The target is an EfeO-type cupredoxin-like domain-containing protein from unclassified Elusimicrobiota.

Target sequence: MNKLWVFFAVLLTVNLANAADMEFTVVAIESEGAKFWIPGSLIVKKGSKVKINRVNAIKSEPNTHGYAIDEFGIKQVIARGEPKAVTFTADKTGLFAIYCHQHPKHIGGQLLVIDK

Starting antibody Fv, with heavy and light chains each numbered sequentially: VH: DVQLQESGPSLVKPSQTLSLTCSVTGDSITRNSWSWIRKFPGNRLEYMGYVLTDGDALYNPSLKSRISITRDTSKNQYYLDLNSVTTEDTATYYCANLELDYWGQGTLVTVSA VL: DIVLTQSPATLSVTPGNSVSLSCRASQSVAKLLHWYQQKSHESPRLLIKFVNKLESGIPSRFSGSGSGTDFTLSINSVETEDFGMYFCQQDYKGKYTFGGGTKLEIK

Modelled complex:
């Protein structure tokens, strides 16, 4: 029996330092002249540590798109090719707008924080 | 580094249009939204409005009938037009980015006969 | 319209002492409350974003606290360069307003 094979399997490590309870990736895209984040809406439990990775894939100019959730102090401009992460604790329940603060007329979404 | 500089007349007569230019260097104005703010004598600040990334604008409702904010992307400039001014429009006018962390130096505009 | 009320209007302090400046909102602005300093003949300078996030290059003697409607800017051991005007500002739901300001002056 080759103990070296078992040793290699055990050494597969995942770096979980500072891991969030929930992690999302949202991508800004453009379709038919509209700019928006996909997925546009998120659901989390109250008390969750949440990480949102924002990636801008819009090819046209302007090549920036805003990501704001005011109730959690999230408000950042995300440029094409310059992804940004944000981490927060979803410490209050409710339905909160996700929107582009650079252009509020863009299609928005929602963060739902549920108590269970 | 983003830099902003206001330019325009320092004296405007009542009933005329106040017109100011903000010249932006260090970034393209198409990459953000851009603000106009004014400070009255007595140190009160008023947010006037901003030009959006697509060239539309949003305005302070108190100014909506008199204000226009536009831009010229080829010159990397944006503009304030405030119609029908009175002496109450005497203020120092600032341009700034949307986040309000980069400001111009300000230009004093006096409205006087 | 969200009104920001700053108090006191004027605060006289001897350098080396600590001070607190108040900003009260007429309705909740969540964490969308920011602090600016403006010295004579200068543009406003951002000190603190989102209640308590100190901007790069701002001395650690500045701090912010509060949430919702009640906010405080604290300056520990005031230095002579700190005298000037202080403004709070909110941008909840894309609507921008400023407080009336507090003048920090030498006693």
């Amino acid at each position: 029996m080759n103990k070296l094979w078992v040793f290699f399997a055990v050494l597969l490590t995942v770096n979980l330092a500072n891991a969030a309870d929930m992690e999302f990736t949202v991508v800004a895209i453009e379709s038919e002249g509209a700019k928006f984040w996909i997925p546009g809406s998120l659901i989390v439990k109250k008390g969750s540590k949440v990480k949102i990775n924002r990636v801008n894939a819009i090819k046209s100019e302007p090549n920036t798109h805003g990501y704001a959730i005011d109730e959690f102090g999230i408000k950042q401009v995300i440029a094409r090719g310059e992804p940004k992460a944000v981490t927060f604790t979803a410490d209050k329940t409710g339905l909160f707008a996700i929107y582009c603060h650079q252009h509020p007329k863009h299609i928005g979404g929602q963060l739902l924080v549920i108590d269970k | 580094d983003v830099q902003l500089q206001e330019s325009g007349p320092s004296l405007v007569k009542p009933s005329q249009t106040l017109s100011l230019t903000c010249s932006v260097t260090g970034d393209s104005i198409t990459r953000n939204s851009w603000s106009w703010i004014r400070k009255f004598p007595g140190n009160r600040l008023e947010y006037m409005g901003y030009v959006l990334t697509d060239g539309d604008a949003l305005y302070n409702p108190s100014l909506k009938s008199r204000i226009s904010i536009t831009r010229d992307t080829s010159k990397n400039q944006y503009y304030l037009d405030l119609n029908s001014v009175t002496t109450e429009d005497t203020a120092t006018y600032y341009c700034a980015n949307l986040e309000l962390d980069y400001w111009g130096q300000g230009t004093l505009v006096t409205v006087s006969a | 319209d969200i009104v920001l009320t700053q108090s006191p209007a004027t605060l006289s302090v001897t350098p080396g002492n600590s001070v607190s400046l108040s900003c009260r909102a007429s309705q909740s602005v969540a964490k969308l409350l920011h602090w600016y300093q403006q010295k004579s003949h200068e543009s406003p300078r951002l000190l603190i974003k989102f209640v308590n996030k100190l901007e790069s290059g701002i001395p650690s003697r500045f701090s912010g606290s509060g949430s919702g409607t009640d906010f405080t800017l604290s300056i520990n051991s005031v230095e002579t360069e700190d005298f000037g005007m202080y403004f709070c500002q909110q941008d909840y739901k894309g609507k921008y307003t400023f407080g009336g300001g507090t003048k920090l002056e030498i006693k």

All structures and outcomes here come from comparing computed predictions, not from measurement.

The first variant carries heavy T30F, T53F and L98Q. Heavy Thr30 grazes the target's Glu61 and Pro62, heavy Thr53 rests on its Pro62 and Gln102, and heavy Leu98 on its His101 and Gln102. Is affinity predicted to exceed that of the parent sequence, the best design so far?

Result: No, it is comparable, so the parent stays. Heavy Phe53 keeps the same partners and heavy Gln98 hydrogen-bonds to the target's His101 backbone, but heavy Arg31 and Asn32 lose their bonds to Gln102. Gains and losses may cancel.

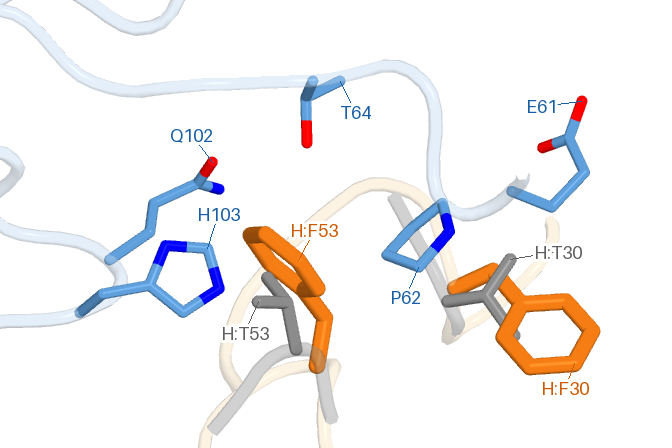
Heavy T53F and T30F near target Glu61, Pro62 and Gln102, with old side chains gray, new ones orange and target residues blue. In every panel, a dashed line is a polar contact in that particular model; the text follows the consensus of the predictions, so the two can differ.

Next come heavy L98F and light A30K. Heavy Leu98 lies against target His101 and Gln102, and light Ala30 against target Glu71. Does the pair hurt or help predicted binding?

Result: It hurts badly and is dropped. No reliable pose emerges, so contacts cannot explain the loss, though either larger side chain might crowd the interface.

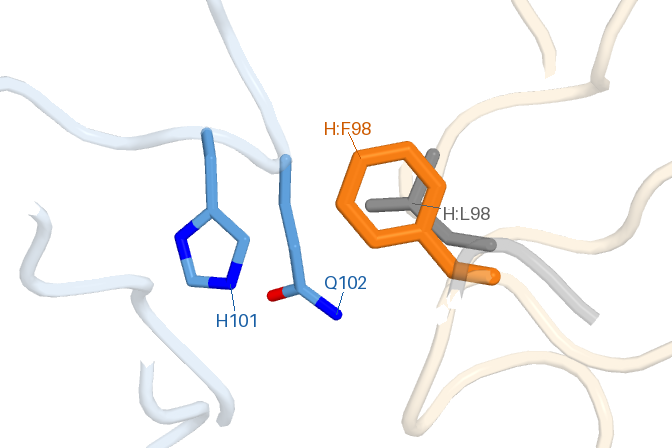
Heavy L98F beside target His101 and Gln102.

Now take heavy L98N with light A30S and D91K. The first two sites are those just tested, while light Asp91 holds target Lys75 by a salt bridge and a backbone hydrogen bond. How well should this variant bind?

Result: Probably far less well, and the parent stands. The model cannot place it confidently. A plausible cause is repulsion, since a lysine replaces the acid that paired with target Lys75.

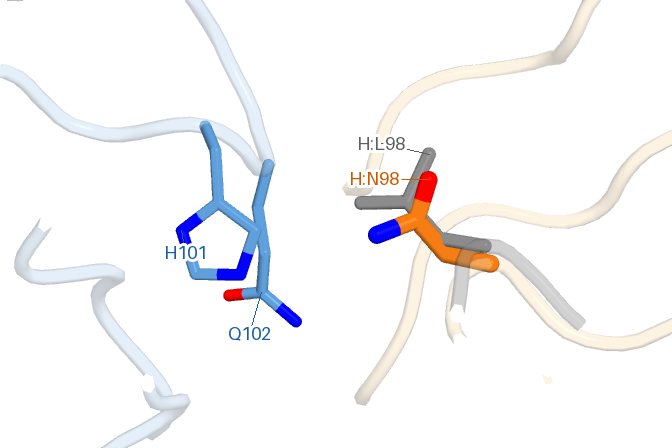
Heavy L98N, overlaid on the parent's pose, beside target His101 and Gln102.

Consider heavy T30V and T53S, at the threonines beside target Pro62. Is predicted affinity enhanced?

Result: No, it is comparable, and neither edit is kept. Heavy Ser53 hydrogen-bonds to target Gln102, while heavy Arg31 loses its bond to that residue and heavy Asp54 its bond to target His103. With phenylalanines also accepted, both positions seem tolerant.

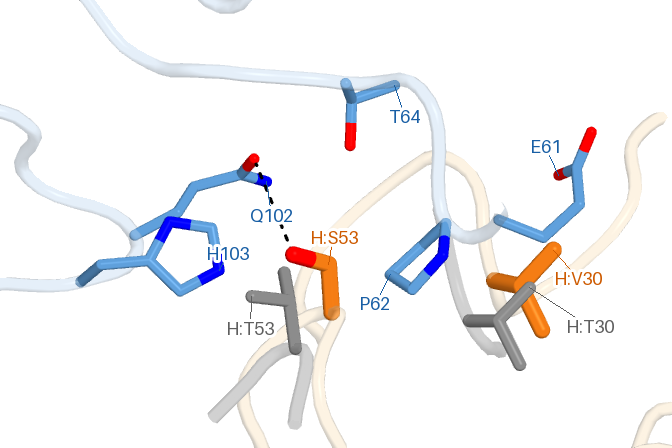
Heavy T53S and T30V near target Pro62, Thr64 and Gln102.

Another variant combines heavy L52Y with light A30G and V51I. Heavy Leu52 sits on target His103, light Ala30 on target Glu71, and light Val51 has no consistent partner. Do these edits hurt or help modelled binding?

Result: They help, and this becomes the parent sequence. Heavy Tyr52 spreads over target Gln102, His103 and Pro104. Light Gly30 makes little contact, but neighbouring light Lys31 now bonds backbone to backbone with target Asp70 and rests on Phe72. The broad ring and a closer light-chain loop may both contribute. Light Ile51 still has no regular contact.

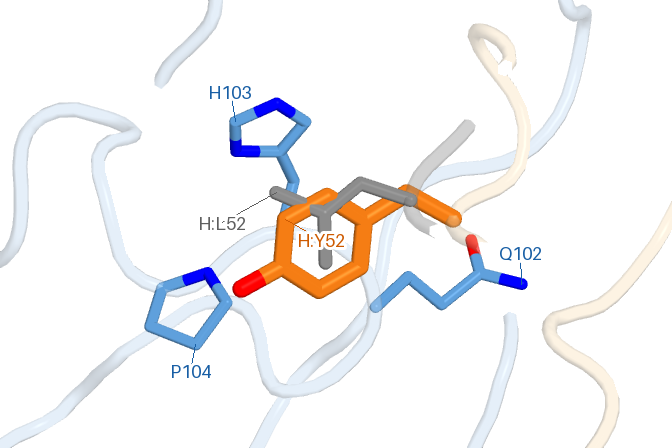
Heavy L52Y with target Gln102, His103 and Pro104.

Light Gly30 skims target Asp70 and Glu71, and light Leu32 leans on target Asp70 and Lys75. After light G30H and L32R, how well is the antibody expected to bind?

Result: Probably much less well, so both are discarded. Without a dependable pose we can only speculate that arginine repels target Lys75, or that histidine obstructs the loop's approach.

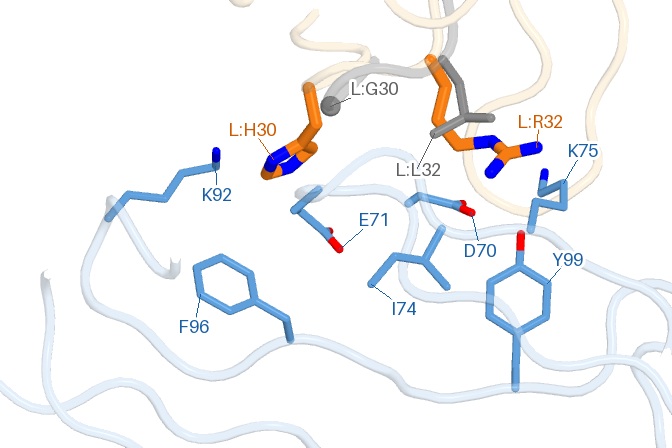
Light L32R and G30H, overlaid on the parent's pose, near target Asp70, Glu71 and Lys75.

Try light G30H with heavy Y52F and light K93L. Light Gly30 skims the same acids, and heavy Tyr52 covers target Gln102 to Pro104. Light Lys93 forms a salt bridge with target Glu71, a backbone bond with Asp70 and a contact with Tyr99. Does predicted affinity rise?

Result: No, it falls sharply, and the parent stays. The pose shifts, light Leu93 keeps only the backbone bond, and heavy Phe52 leaves target Gln102. Light His30 touches target Glu71, but light Lys31 loses Asp70 and Phe72. The missing charge pair and backbone contact are likely costs.

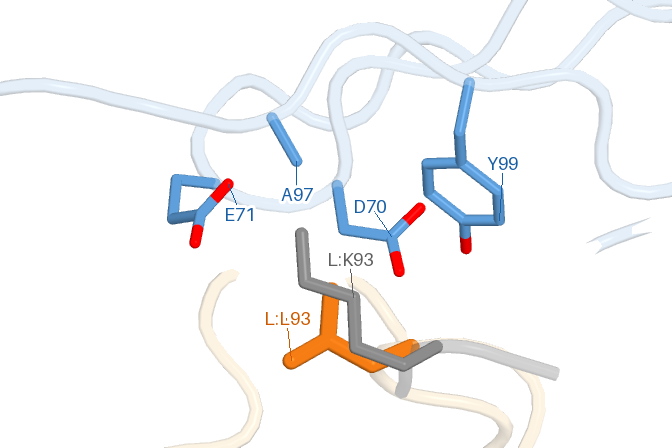
Light K93L near target Asp70, Glu71 and Tyr99.

Next are heavy R31S and S33A with light G94N. Heavy Arg31 forms a salt bridge with target Glu82 and backbone bonds with Thr64 and Gln102. Heavy Ser33 bonds to the target's Gln102 backbone, and light Gly94 brushes its Lys75 and Tyr99. Will this hurt or help predicted binding?

Result: It helps, and all three edits join the parent sequence. The new heavy-chain residues touch only lightly, but light Asn94 hydrogen-bonds to target Lys75 and the His101 backbone, and nestles against Tyr99, His101 and Pro104. Filling that space with a polar side chain may outweigh the lost bonds, though no edit is tested alone.

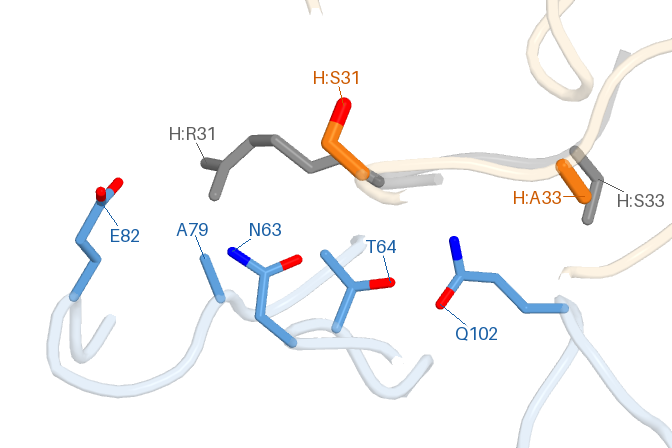
Heavy R31S and S33A near target Thr64, Glu82 and Gln102.

Heavy Asp56 now hydrogen-bonds to target His103, while light Tyr92 lies on target Asp70 and Glu71 and bonds to the latter. After heavy D56N and light Y92R, what binding should we expect?

Result: Probably weaker binding, so the parent is retained. Light Arg92 forms a salt bridge with target Glu71, but light Lys93 loses its own, suggesting competition for one acid. Heavy Asn56 merely grazes target Lys105, and heavy Tyr52 trades target His103 for Pro104.

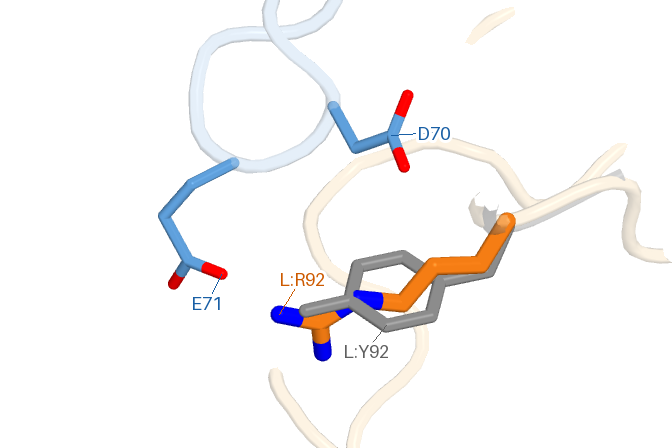
Light Y92R with target Asp70 and Glu71.

Take heavy S31D and Y52F with light Y92I. Heavy Ser31 skims target Asn63, Thr64 and Gln102. Heavy Tyr52 contacts target Pro62, Gln102 and His103 and bonds to the Thr64 backbone, and light Tyr92 bonds to target Glu71. Is modelled affinity enhanced?

Result: No, it is greatly diminished, and nothing is kept. There is no trustworthy pose to inspect, but removing both tyrosine hydroxyls could cost hydrogen bonds on both chains.

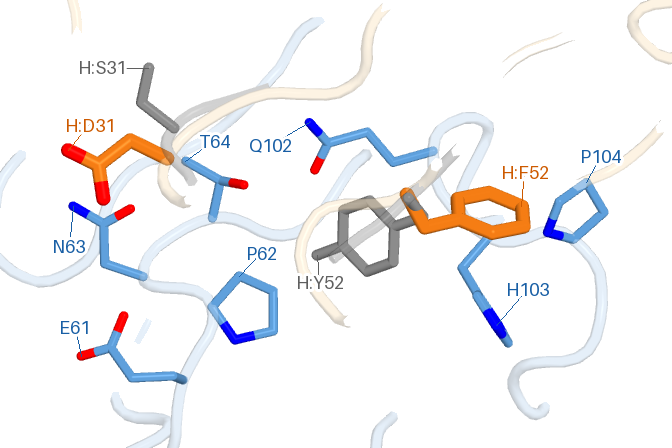
Heavy Y52F and S31D, overlaid on the parent's pose, near target Thr64, Gln102 and His103.

Now pair heavy D56P with light L32M. Heavy Asp56 bonds to target His103, and light Leu32 contacts target Asp70 and Lys75. Does the pair hurt or help computed binding?

Result: It helps, giving a new parent sequence. Light Met32 adds target Gly73, and heavy Pro56 rests on target Lys105. Heavy Thr30 gains a hydrogen bond to target Glu61 and heavy Asp54 a salt bridge to Lys35, although light Asn94 loses its bond to Lys75. Flexible methionine may fit the surface better, and proline may steady its loop.

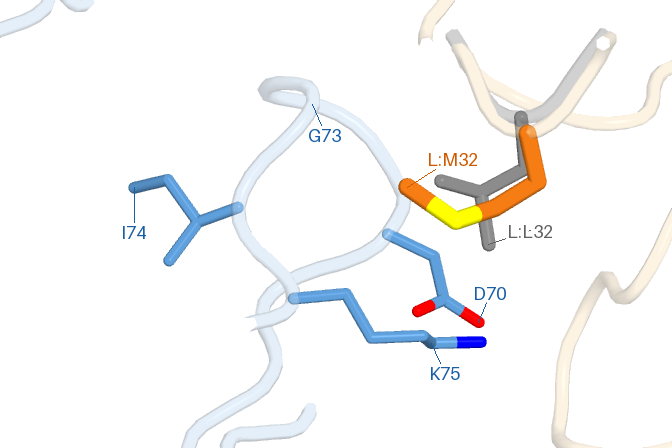
Light L32M with target Asp70, Gly73 and Lys75.

Heavy Tyr52 now covers target His103 and Pro104, and light Tyr92 still lies on target Asp70 and Glu71. After heavy Y52L and light Y92R, how well should the antibody bind?

Result: Probably far less well, and the parent stands. Heavy Leu52 touches target Gln102 and Pro104 but not His103, and the links to target Glu61 and Lys35 vanish. Light Arg92 again pairs with target Glu71, which apparently cannot make up for losing two rings.

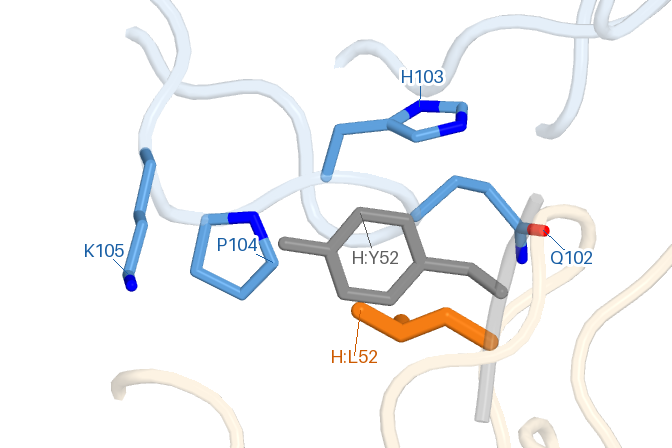
Heavy Y52L near target Gln102, His103 and Pro104.

Consider heavy D54K with light D91Y and Y92H. Heavy Asp54 pairs with target Lys35, light Asp91 with target Lys75, and light Tyr92 with target Glu71. Does predicted affinity improve?

Result: No, it drops steeply, and the variant is set aside. Its pose is uncertain, but removing two salt-bridging acids, and putting a positive charge by target Lys35, could explain the drop.

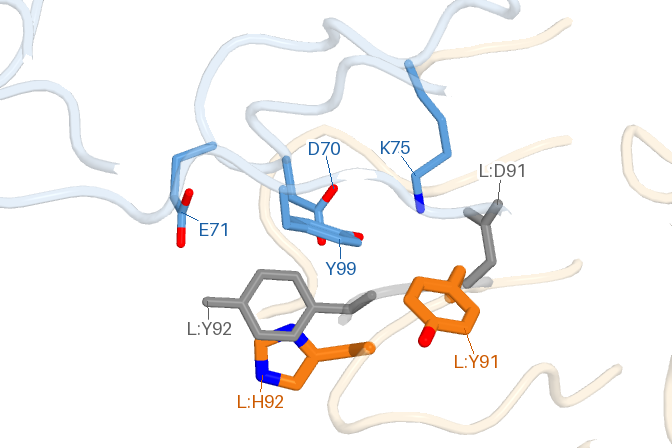
Light D91Y and Y92H, overlaid on the parent's pose, near target Asp70, Glu71 and Lys75.

Next come heavy T30S with light K93E and N94A. The old residues engage target Glu61, the Asp70 and Glu71 pair, and His101, respectively. Do the edits hurt or help predicted binding?

Result: They hurt severely and are dropped. No convincing pose forms. Glutamate probably repels the target's two acids, and alanine lacks the amide that can bond to its His101 backbone.

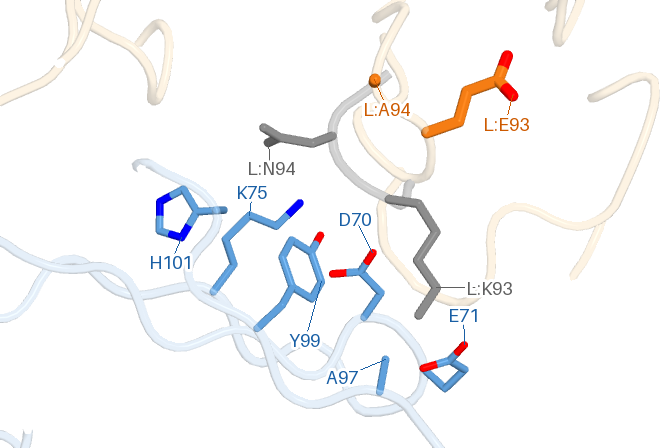
Light K93E and N94A, overlaid on the parent's pose, near target Asp70, Glu71 and His101.

Take heavy L98F with light M32F and K93R. Heavy Leu98 contacts target His101 and Gln102, light Met32 spans target Asp70, Gly73 and Lys75, and light Lys93 holds target Asp70 and Glu71. How well is this variant expected to bind?

Result: Probably much less well, so the parent stays. All three new residues keep their partners, while nearby contacts are both gained and lost. The contacts do not explain so large a decline, though extra bulk may strain the fit.

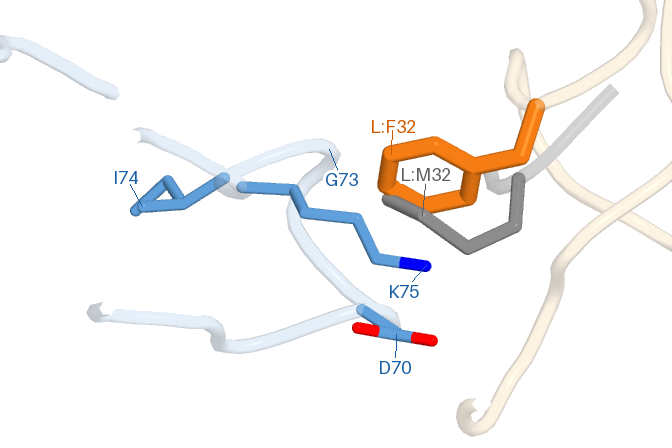
Light M32F with target Asp70, Gly73 and Lys75.

The best design carries heavy R31S, S33A, L52Y and D56P, and light A30G, L32M, V51I and G94N. It has a confidently modelled interface and is predicted to bind far better than the start.

Final sequence: VH: DVQLQESGPSLVKPSQTLSLTCSVTGDSITSNAWSWIRKFPGNRLEYMGYVYTDGPALYNPSLKSRISITRDTSKNQYYLDLNSVTTEDTATYYCANLELDYWGQGTLVTVSA VL: DIVLTQSPATLSVTPGNSVSLSCRASQSVGKMLHWYQQKSHESPRLLIKFINKLESGIPSRFSGSGSGTDFTLSINSVETEDFGMYFCQQDYKNKYTFGGGTKLEIK

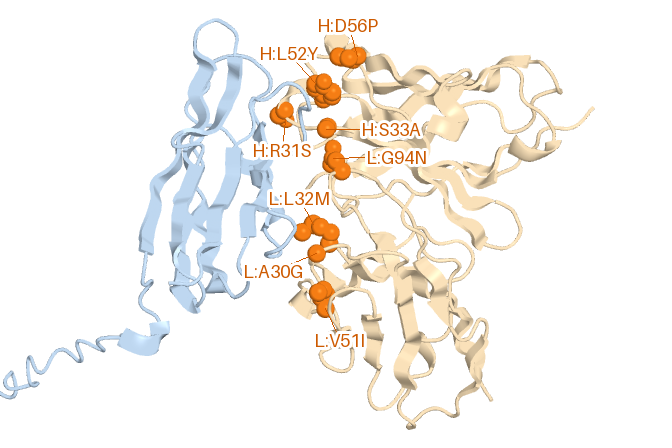
The final complex, with the target pale blue, the binder pale orange and side chains that differ from the start as orange spheres.

What does this target want? Because edits always come in groups, each preference is an inference. Along the target's Asp70 to Lys75, the predictions favor complementary charges: light Asp91 facing Lys75 and light Lys93 facing Glu71, with light Tyr92 supplying a ring and a hydrogen bond. They also favor tiny light Gly30, which may let light Lys31 meet the target's backbone, and flexible, uncharged light Met32.

Along the target's His101 to Lys105, the predictions favor heavy Tyr52 over His103 and Pro104, heavy Pro56 against Lys105, a medium-sized side chain such as leucine at heavy 98, and light Asn94 bonding to the His101 backbone. Heavy Asp54 adds an acid for target Lys35, while heavy 30 and 53 appear more forgiving.

The predictions argue against reversing the paired charges, replacing heavy Tyr52 or light Tyr92, and adding bulk at light 30 or an aromatic ring at light 32 or heavy 98.